Interviewer: How does an antibody grip a mostly helical surface where hydrophobic side chains lie among acids and bases? That is the problem posed by this DUF4303 domain-containing protein from Erysipelothrix.

The target sequence is MVVSKRTAIANIKKETGLFLEENMKHFIIDNASMEFYAMAVDVNSQNGMLSISLNTDFDFKKKLLQYRIQSQNDQYNQNDAIERLKFTTNEWHYQAFASMCPLNEDLYEHYFSQNFETYLDIITACLIEFKDTEAYDMIPKCDCFSIFCKAEEEPHNISLNRIKRIEDKMVI

The starting antibody Fv is VH: EVQLQQSGVELVRAGSSVKMSCKASGYIFKSHKINWVKQRPGQGLEWIGYNSFREGDTAYNEKFKGKTTLTVDKSSSTAYMQLRSLTSEDSAVYFCARAEGWFFDDQKVYWGQGTTLTVSS VL: DIQMTQIPSSLSASLGDRVSISCRASQDDELYLNWYQQKPDGTIKLLIYFYDQLTSGVPSRFSGSGSGTDYSLTISNLEQEDIATYFCQQKDSLPATFGGGTKLEIK

Co-folded model of the target and the binder:
Amino acid sequence: MVVSKRTAIANIKKETGLFLEENMKHFIIDNASMEFYAMAVDVNSQNGMLSISLNTDFDFKKKLLQYRIQSQNDQYNQNDAIERLKFTTNEWHYQAFASMCPLNEDLYEHYFSQNFETYLDIITACLIEFKDTEAYDMIPKCDCFSIFCKAEEEPHNISLNRIKRIEDKMVI
Amino acid sequence: EVQLQQSGVELVRAGSSVKMSCKASGYIFKSHKINWVKQRPGQGLEWIGYNSFREGDTAYNEKFKGKTTLTVDKSSSTAYMQLRSLTSEDSAVYFCARAEGWFFDDQKVYWGQGTTLTVSS
Amino acid sequence: DIQMTQIPSSLSASLGDRVSISCRASQDDELYLNWYQQKPDGTIKLLIYFYDQLTSGVPSRFSGSGSGTDYSLTISNLEQEDIATYFCQQKDSLPATFGGGTKLEIK
Repeated sequence: MVVSKRTAIANIKKETGLFLEENMKHFIIDNASMEFYAMAVDVNSQNGMLSISLNTDFDFKKKLLQYRIQSQNDQYNQNDAIERLKFTTNEWHYQAFASMCPLNEDLYEHYFSQNFETYLDIITACLIEFKDTEAYDMIPKCDCFSIFCKAEEEPHNISLNRIKRIEDKMVI
Repeated sequence: EVQLQQSGVELVRAGSSVKMSCKASGYIFKSHKINWVKQRPGQGLEWIGYNSFREGDTAYNEKFKGKTTLTVDKSSSTAYMQLRSLTSEDSAVYFCARAEGWFFDDQKVYWGQGTTLTVSS
Repeated sequence: DIQMTQIPSSLSASLGDRVSISCRASQDDELYLNWYQQKPDGTIKLLIYFYDQLTSGVPSRFSGSGSGTDYSLTISNLEQEDIATYFCQQKDSLPATFGGGTKLEIK
């Protein structure tokens, strides 16, 4: 049986929504005393796997201090280096604490392996919708809280430009 | 299922202000954007801007900045548009509209019935 | 801002005819382009999204096509209910912009 692209997209929306809501509810119950500045969904281009990560300002400052001590120069006193570290999910305390593939490997390969930007756009739209859920409201957030979808090694500004672009396309 | 019900406004004097409403019924996400569109008699459509029920989520067409203020009342699911310093060029039908669906999905756009504004000198 | 030029501004045709309405964008981007129908009573509905995708519940005699800057809406086998004004609209970038409209009348 051939699953249409429209059906595959509908399945991605459903599975991603459930994944975000259920895992975030569970995570926040266990971590309610924290205050987070960012939530990210990393997307694997090879198989479409989603991974959820969060970080706190406290944990970021600890990581920044560690890098400043290890560095033999002032690179981590420069704002651009600090910003890059702040949004490098591999350095976060709560990195990849839940993962799943919203689409089976064969369908991902068929529809999205050669069109990964479209897949990222779909996941970004799911994140925009997640902001309307109780699970999102439960996250203890700082005023500067950021939520984004990123490809591996993607610069943070690209991730931010994507969410704005998708939000604009969802206007009218 | 989803319905947008607009207020009726017919005749207002030049130089004054008017505030019109767009009440949403049915299921509405906080992030859904209520758009405003102007249609002058016998002419096309101009996008004015949007607001959503999420705080601070507002955008304006540059042409309408200074002329319009978009607000919402979350408790009543109602969007408002205020037009100030009215002139005859503001005489038009004003629609509210909300898009639903992702850009890859079956799109749905819900339109209000329109509010007719006539500005008299 | 992307400007949308729509031709013709008005059109008169007979029941059963096939007509086409064209819409040209001022920029050569891959556009997310919609077509809307506005009935004489003023009500507006979406006919086609993403230049050629038919909205659920819209008759198959409506079709869209195009690429680059040039897009068209085709109505085959015209019916009385097709009396309306038709608008194209891009939503790839804000501000969203509309064509000037095409008023369709049946002889």

Designer: It has to cover the nonpolar groups while giving nearby charges suitable partners. All the structures and outcomes we discuss are computed predictions about the interface, not measurements. H: and L: mark the antibody's heavy and light chains, and unprefixed residues belong to the target. Numbering is sequential along each chain rather than following an antibody scheme.

Interviewer: The first step combines H:arginine 54 to leucine, H:glutamate 55 to leucine and H:tryptophan 102 to asparagine. What happens?

Designer: The combination is predicted to be severely harmful. Originally, H:Arg54 in CDR-H2 forms a salt bridge with Asp132, while H:Glu55 has no stable partner. H:Trp102 in CDR-H3 lies against Lys13, Ala125 and Met170 and hydrogen-bonds to Glu129. The variant cannot be placed reliably, and no single mutation can be blamed. The start remains the working design.

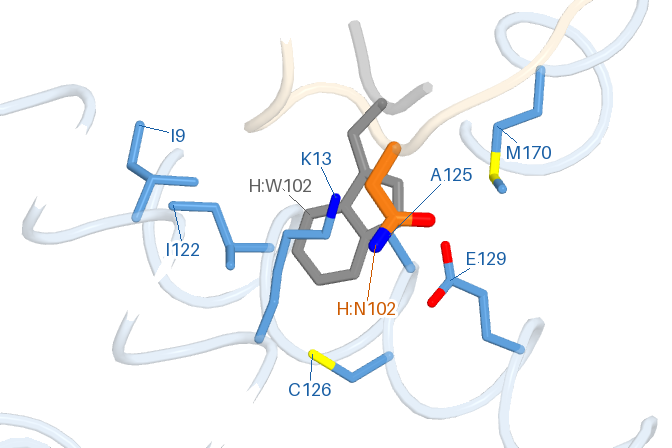
H:tryptophan 102 to asparagine, overlaid on the earlier pose near Lys13, Ala125 and Glu129, with the old side chain gray, the new one orange and target residues blue. These views use one predicted model apiece and draw its polar contacts as dashes; the text counts only contacts that most of the models share.

Interviewer: What about H:lysine 33 to leucine, in CDR-H1?

Designer: That is expected to hurt. Both side chains touch Val171, but nearby H:Phe29 loses contact with Asp132. Leucine might seem a natural partner for valine, yet it adds no contact, and the lysine may help position this loop. Lysine stays.

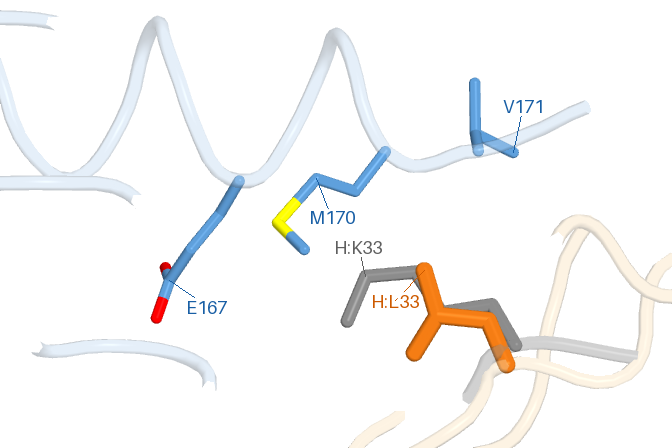
H:lysine 33 to leucine, beside Glu167, Met170 and Val171.

Interviewer: And H:phenylalanine 104 to arginine?

Designer: The variant is less likely to bind, by the model. The phenylalanine in CDR-H3 rests on Ile9, Thr118 and Ile122, whereas the arginine version has no trustworthy placement. I infer that this largely nonpolar patch prefers an aromatic ring to a charged group, and the mutation is dropped.

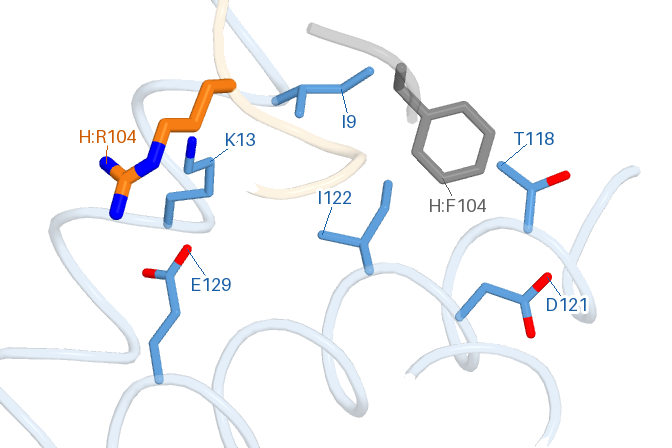
H:phenylalanine 104 to arginine, overlaid on the earlier pose near Ile9, Thr118 and Ile122.

Interviewer: How does H:aspartate 106 to glutamine fare, in the same loop?

Designer: It is predicted to be neutral. The aspartate only grazes Arg6, and glutamine finds no lasting partner, so little seems to depend on this charge. Elsewhere, H:Arg54 gains a hydrogen bond to the Lys131 backbone while H:Lys30 loses contact with Asp132. The working design is unchanged.

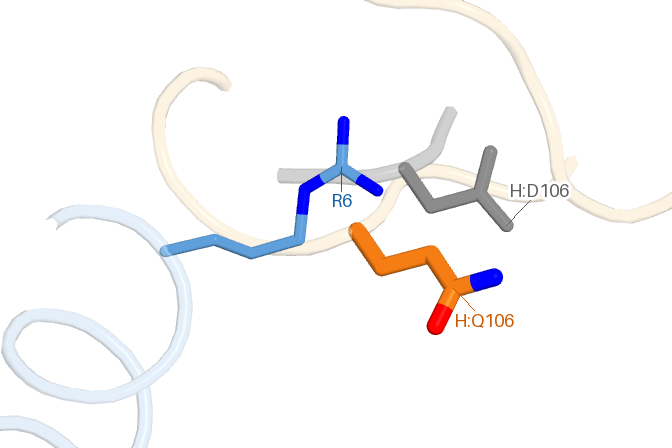
H:aspartate 106 to glutamine, shown with Arg6.

Interviewer: Next come H:lysine 33 to proline, H:tyrosine 50 to glycine and H:alanine 99 to valine.

Designer: Together they are predicted to be deleterious. Proline keeps the Val171 contact and adds Met170, and valine touches Ile172 as alanine does. Glycine, however, gives up the tyrosine's contact with Val171. The salt bridge from H:Lys30 to Asp137 also goes, as does the hydrogen bond from L:Lys91 to the Ile172 backbone. Those losses may outweigh the gains, but I cannot separate the mutations. None is kept.

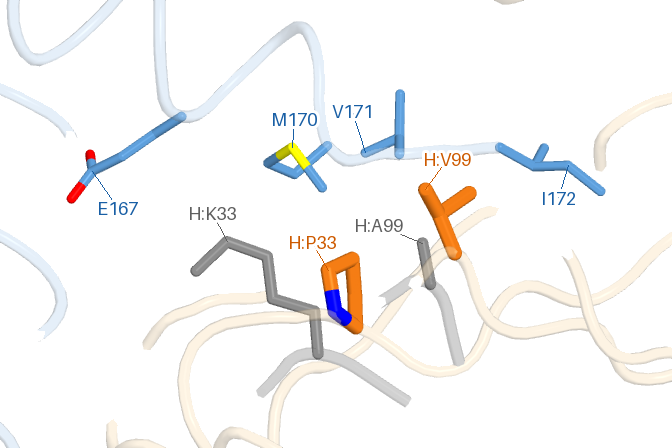
H:alanine 99 to valine and H:lysine 33 to proline, near Met170, Val171 and Ile172.

Interviewer: What does L:tyrosine 49 to isoleucine do?

Designer: The model expects it to hurt, so tyrosine stays. Neither side chain at this framework position makes steady contact with the target, and the contacts leave the result unexplained.

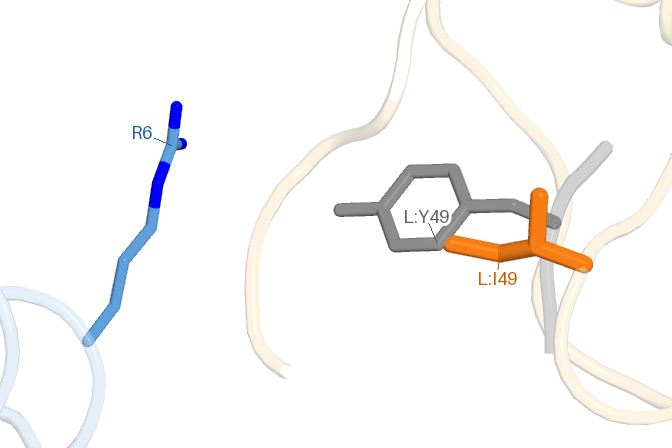
L:tyrosine 49 to isoleucine, shown with Arg6.

Interviewer: Back in CDR-H1, what about H:phenylalanine 29 to alanine?

Designer: That is predicted to be harmless, though it offers no advantage and is not adopted. Alanine still touches Asp132, and the framework residue H:Trp47 picks up Val171. The aromatic ring appears dispensable beside this acid.

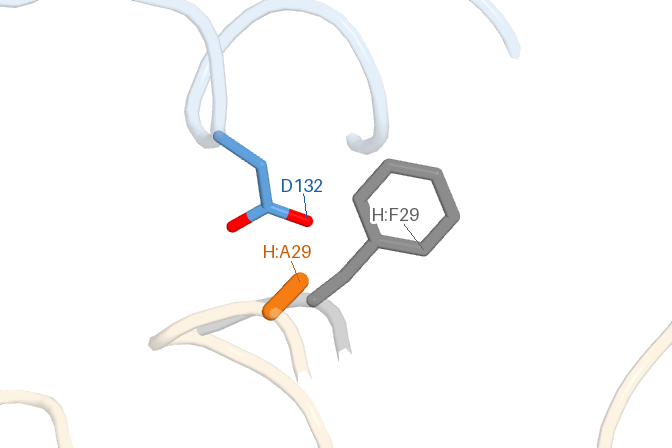
H:phenylalanine 29 to alanine, next to Asp132.

Interviewer: And H:glutamine 107 to tryptophan, in CDR-H3?

Designer: This mutation is predicted to be beneficial. Glutamine has no stable contact, whereas tryptophan reaches Met170 and Ile172 near the end of the target chain. Its broad ring plausibly shields those hydrophobic side chains from water. L:Asn34 also gains a hydrogen bond to the Ile172 backbone, although H:Asp105 loses its salt bridge with Lys13. The variant becomes the working design.

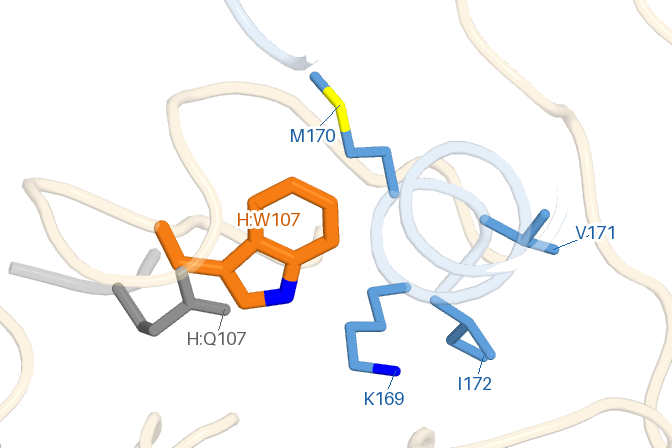
H:glutamine 107 to tryptophan, beside Met170, Val171 and Ile172.

Interviewer: On that background, how does L:glutamate 30 to aspartate compare?

Designer: It comes out neutral in the prediction. The glutamate in CDR-L1 only brushes Lys169, and the shorter aspartate has no steady contact. So marginal an interaction probably costs little to lose. Glutamate remains.

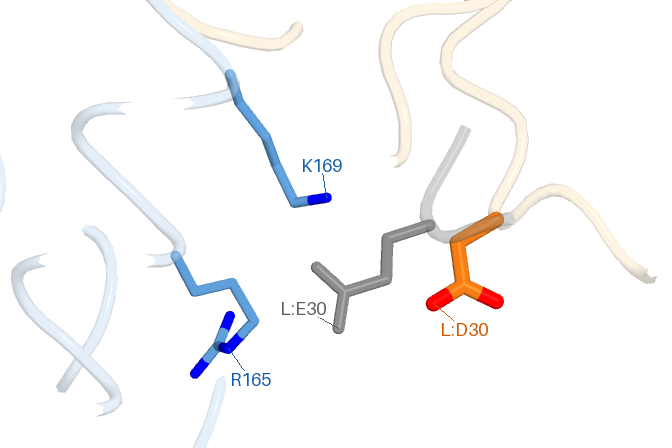
L:glutamate 30 to aspartate, near Arg165 and Lys169.

Interviewer: Now take H:tyrosine 50 to valine, L:glutamine 89 to alanine and L:aspartate 92 to threonine.

Designer: The set is predicted to be harmful. Valine still meets Val171, while alanine loses the glutamine's faint contact with Ile172. In CDR-L3, threonine keeps the backbone hydrogen bond to Lys169 but cannot replace the aspartate's salt bridge. H:Lys33 and H:Asn35 also let go of Val171, despite new hydrogen bonds to Ile172. Either the missing charge or that rearrangement could be responsible, and the set is discarded.

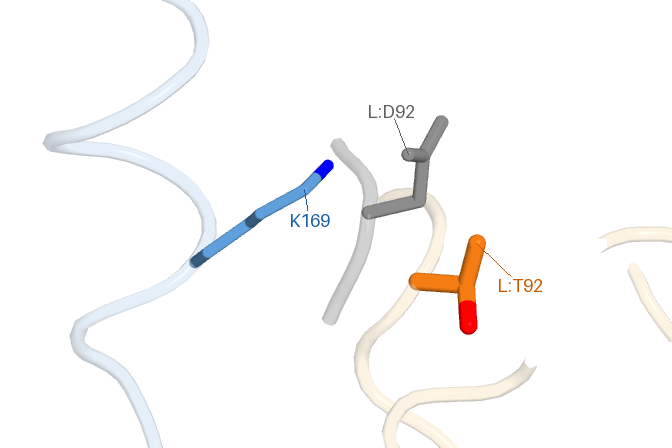
L:aspartate 92 to threonine, beside Lys169.

Interviewer: What about L:leucine 94 to asparagine, also in CDR-L3?

Designer: By the model, binding becomes less likely. Leucine sits against Asp168 and Val171, and asparagine holds neither. H:Asn35 also loses its hydrogen bond to the Val171 backbone. Other heavy-chain residues gain contacts with Val171 and Ile172, but apparently cannot make up for the leucine's nonpolar cover. We keep leucine.

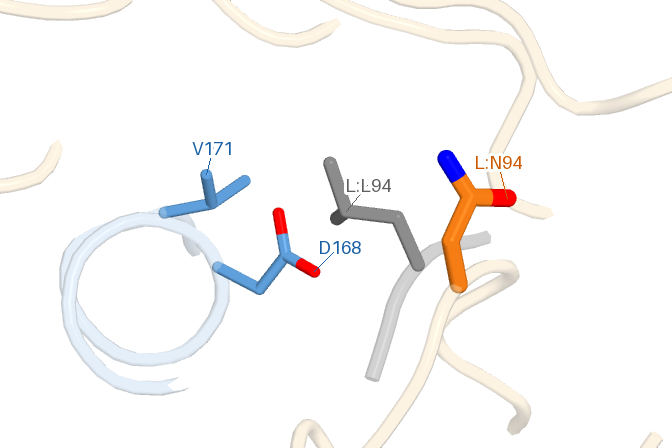
L:leucine 94 to asparagine, near Asp168 and Val171.

Interviewer: How does H:phenylalanine 29 to lysine turn out?

Designer: It is predicted to be helpful, and it joins the working design. Lysine touches Asp132, as phenylalanine does. Since alanine is neutral here on the earlier background, the benefit may come from placing positive charge near an acidic surface rather than from removing the ring. No salt bridge from this lysine appears, though, so that reading is tentative.

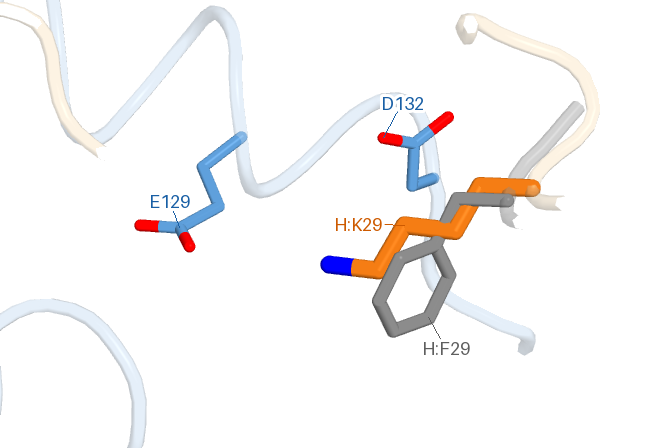
H:phenylalanine 29 to lysine, near Glu129 and Asp132.

Interviewer: What happens with H:tryptophan 102 to asparagine on its own?

Designer: The predicted effect is neutral. Tryptophan now spans Lys13, Ile122, Ala125, Cys126 and Glu129, and asparagine retains only Lys13, while L:Asn34 regains a hydrogen bond to the Ile172 backbone. A broad contact is evidently not always a necessary one. This casts suspicion on the CDR-H2 mutations in the first step, although the background differs. The working design stays as it is.

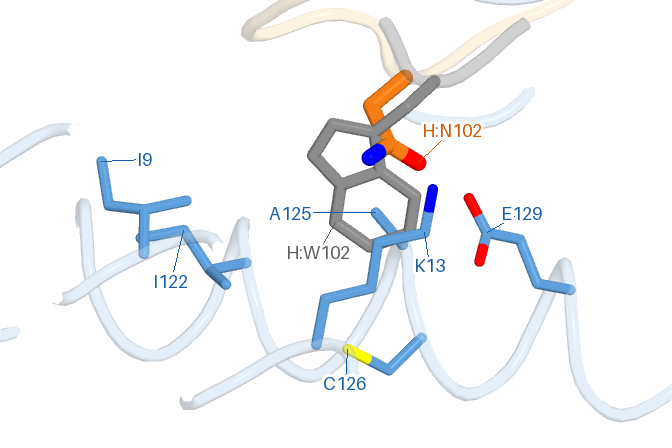
H:tryptophan 102 to asparagine, near Lys13, Ile122, Ala125, Cys126 and Glu129.

Interviewer: Suppose H:tryptophan 102 to asparagine comes with H:serine 31 to threonine and H:phenylalanine 103 to proline.

Designer: That combination is expected to help greatly. Threonine keeps the serine's hydrogen bonds to Asp132 and adds contact with Ile128, plausibly through its extra methyl group. Asparagine gives up much of the tryptophan's reach but touches Lys13 and now hydrogen-bonds to Glu129. Proline retains Ala125 and Met170, loses Ile166, and may stiffen CDR-H3 in a useful shape. Next door, H:Phe104 gains Ala125. Asparagine alone is neutral, so the gain seems to need one or both of its companions. All three are carried forward.

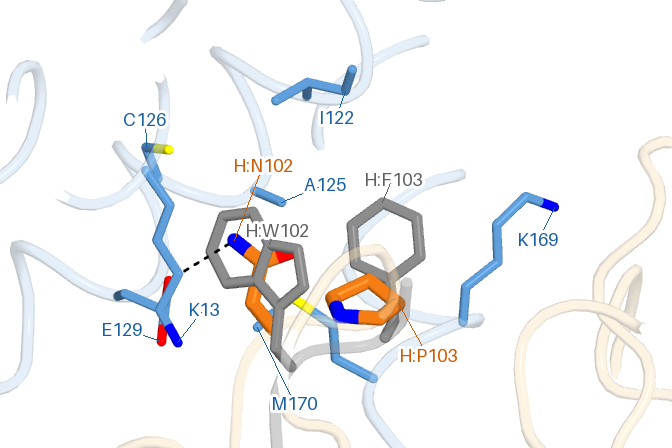
H:tryptophan 102 to asparagine and H:phenylalanine 103 to proline, near Lys13, Ala125, Glu129 and Met170.

Interviewer: What about H:phenylalanine 104 to isoleucine?

Designer: The prediction is strongly deleterious. Phenylalanine now lies across Asp121, Ile122 and Ala125, whereas isoleucine merely skims Ile9 and Ile122. The neighboring H:Pro103 loses Ala125 too. Taken with the arginine result, this suggests that the patch needs the reach and flat face of a ring, and that hydrophobicity alone is insufficient. Phenylalanine stays.

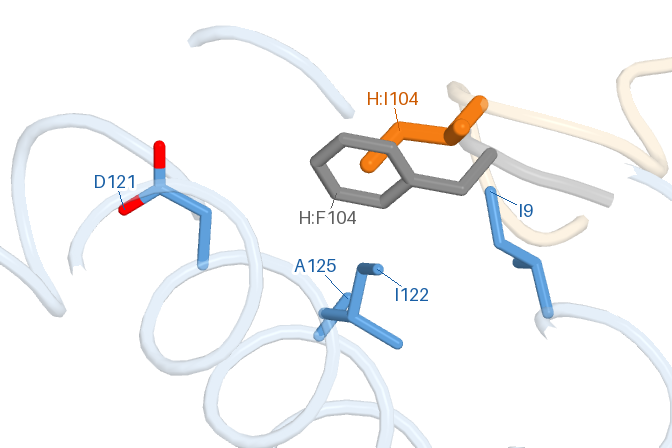
H:phenylalanine 104 to isoleucine, among Ile9, Asp121, Ile122 and Ala125.

Interviewer: And H:alanine 99 to serine, at the base of CDR-H3?

Designer: It should be harmless, according to the model, but no better. Serine trades the alanine's nonpolar contact with Ile172 for a hydrogen bond to that residue's backbone. H:Trp47 and H:Trp107 gain Val171, while H:Asn35 loses it and L:Glu30 loses a salt bridge it has by now formed with Lys169. The exchanges seem to cancel, and alanine is retained.

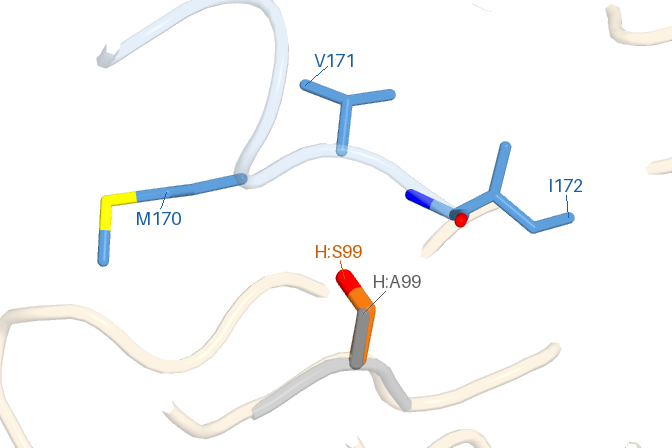
H:alanine 99 to serine, beside Met170, Val171 and Ile172.

Interviewer: How about H:phenylalanine 104 to tyrosine, L:glutamate 30 to aspartate and L:glutamine 53 to glutamate?

Designer: Taken together, they are predicted to be neutral. Tyrosine preserves the contacts with Asp121, Ile122 and Ala125, consistent with a preference for a ring. Aspartate loses the salt bridge to Lys169, while the new glutamate in CDR-L2 turns a hydrogen bond with Arg6 into a salt bridge. Opposing effects could be hidden here. None of these mutations is adopted.

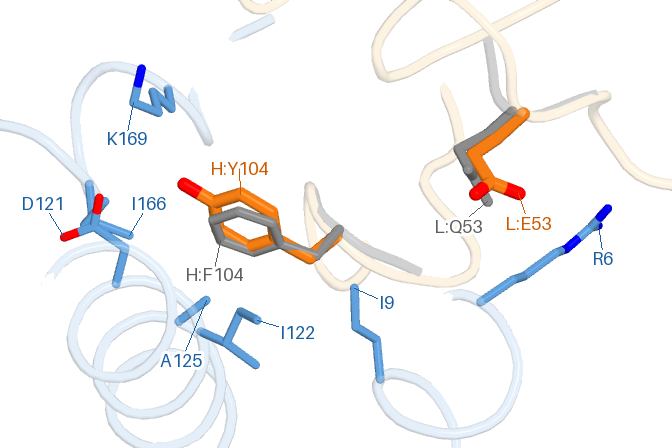
H:phenylalanine 104 to tyrosine and L:glutamine 53 to glutamate, with Arg6, Asp121, Ile122 and Ala125.

Interviewer: Which design is best overall?

Designer: The one carrying H:Lys29, H:Thr31, H:Asn102, H:Pro103 and H:Trp107. It is predicted to be far more likely to bind than the start, and its modelled interface is confident.

Its sequence is VH: EVQLQQSGVELVRAGSSVKMSCKASGYIKKTHKINWVKQRPGQGLEWIGYNSFREGDTAYNEKFKGKTTLTVDKSSSTAYMQLRSLTSEDSAVYFCARAEGNPFDDWKVYWGQGTTLTVSS VL: DIQMTQIPSSLSASLGDRVSISCRASQDDELYLNWYQQKPDGTIKLLIYFYDQLTSGVPSRFSGSGSGTDYSLTISNLEQEDIATYFCQQKDSLPATFGGGTKLEIK

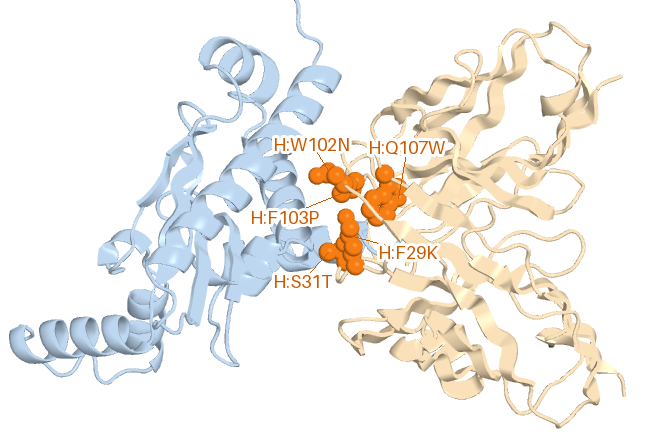
The whole final complex, with the target pale blue, the binder pale orange and side chains that differ from the start as orange spheres.

Interviewer: So what does this target want from a binder?

Designer: The predictions favor nonpolar cover for Met170, Val171 and Ile172, notably from H:Trp107 and L:Leu94, with H:Tyr50 alongside and H:Asn35 and L:Asn34 bonding to the target backbone. They also favor an aromatic ring at H:104 against Ile122 and Ala125. Beside it, the smaller H:Asn102 and H:Pro103 do well in combination with H:Thr31, which hydrogen-bonds to Asp132.

Around those contacts, the favored charges complement the target. H:Lys29 and H:Lys30 face Asp132 and Asp137, H:Asp105 meets Lys13, L:Asp92 meets Lys169, and L:Asp52 meets Arg6, though most of these pairings are not tested individually.

The predictions argue against arginine or isoleucine at H:104, asparagine at L:94, leucine at H:33 and isoleucine at L:49. They also counsel caution with the combinations that replace H:Arg54, H:Tyr50 or L:Asp92, where the individual cause of harm remains unresolved.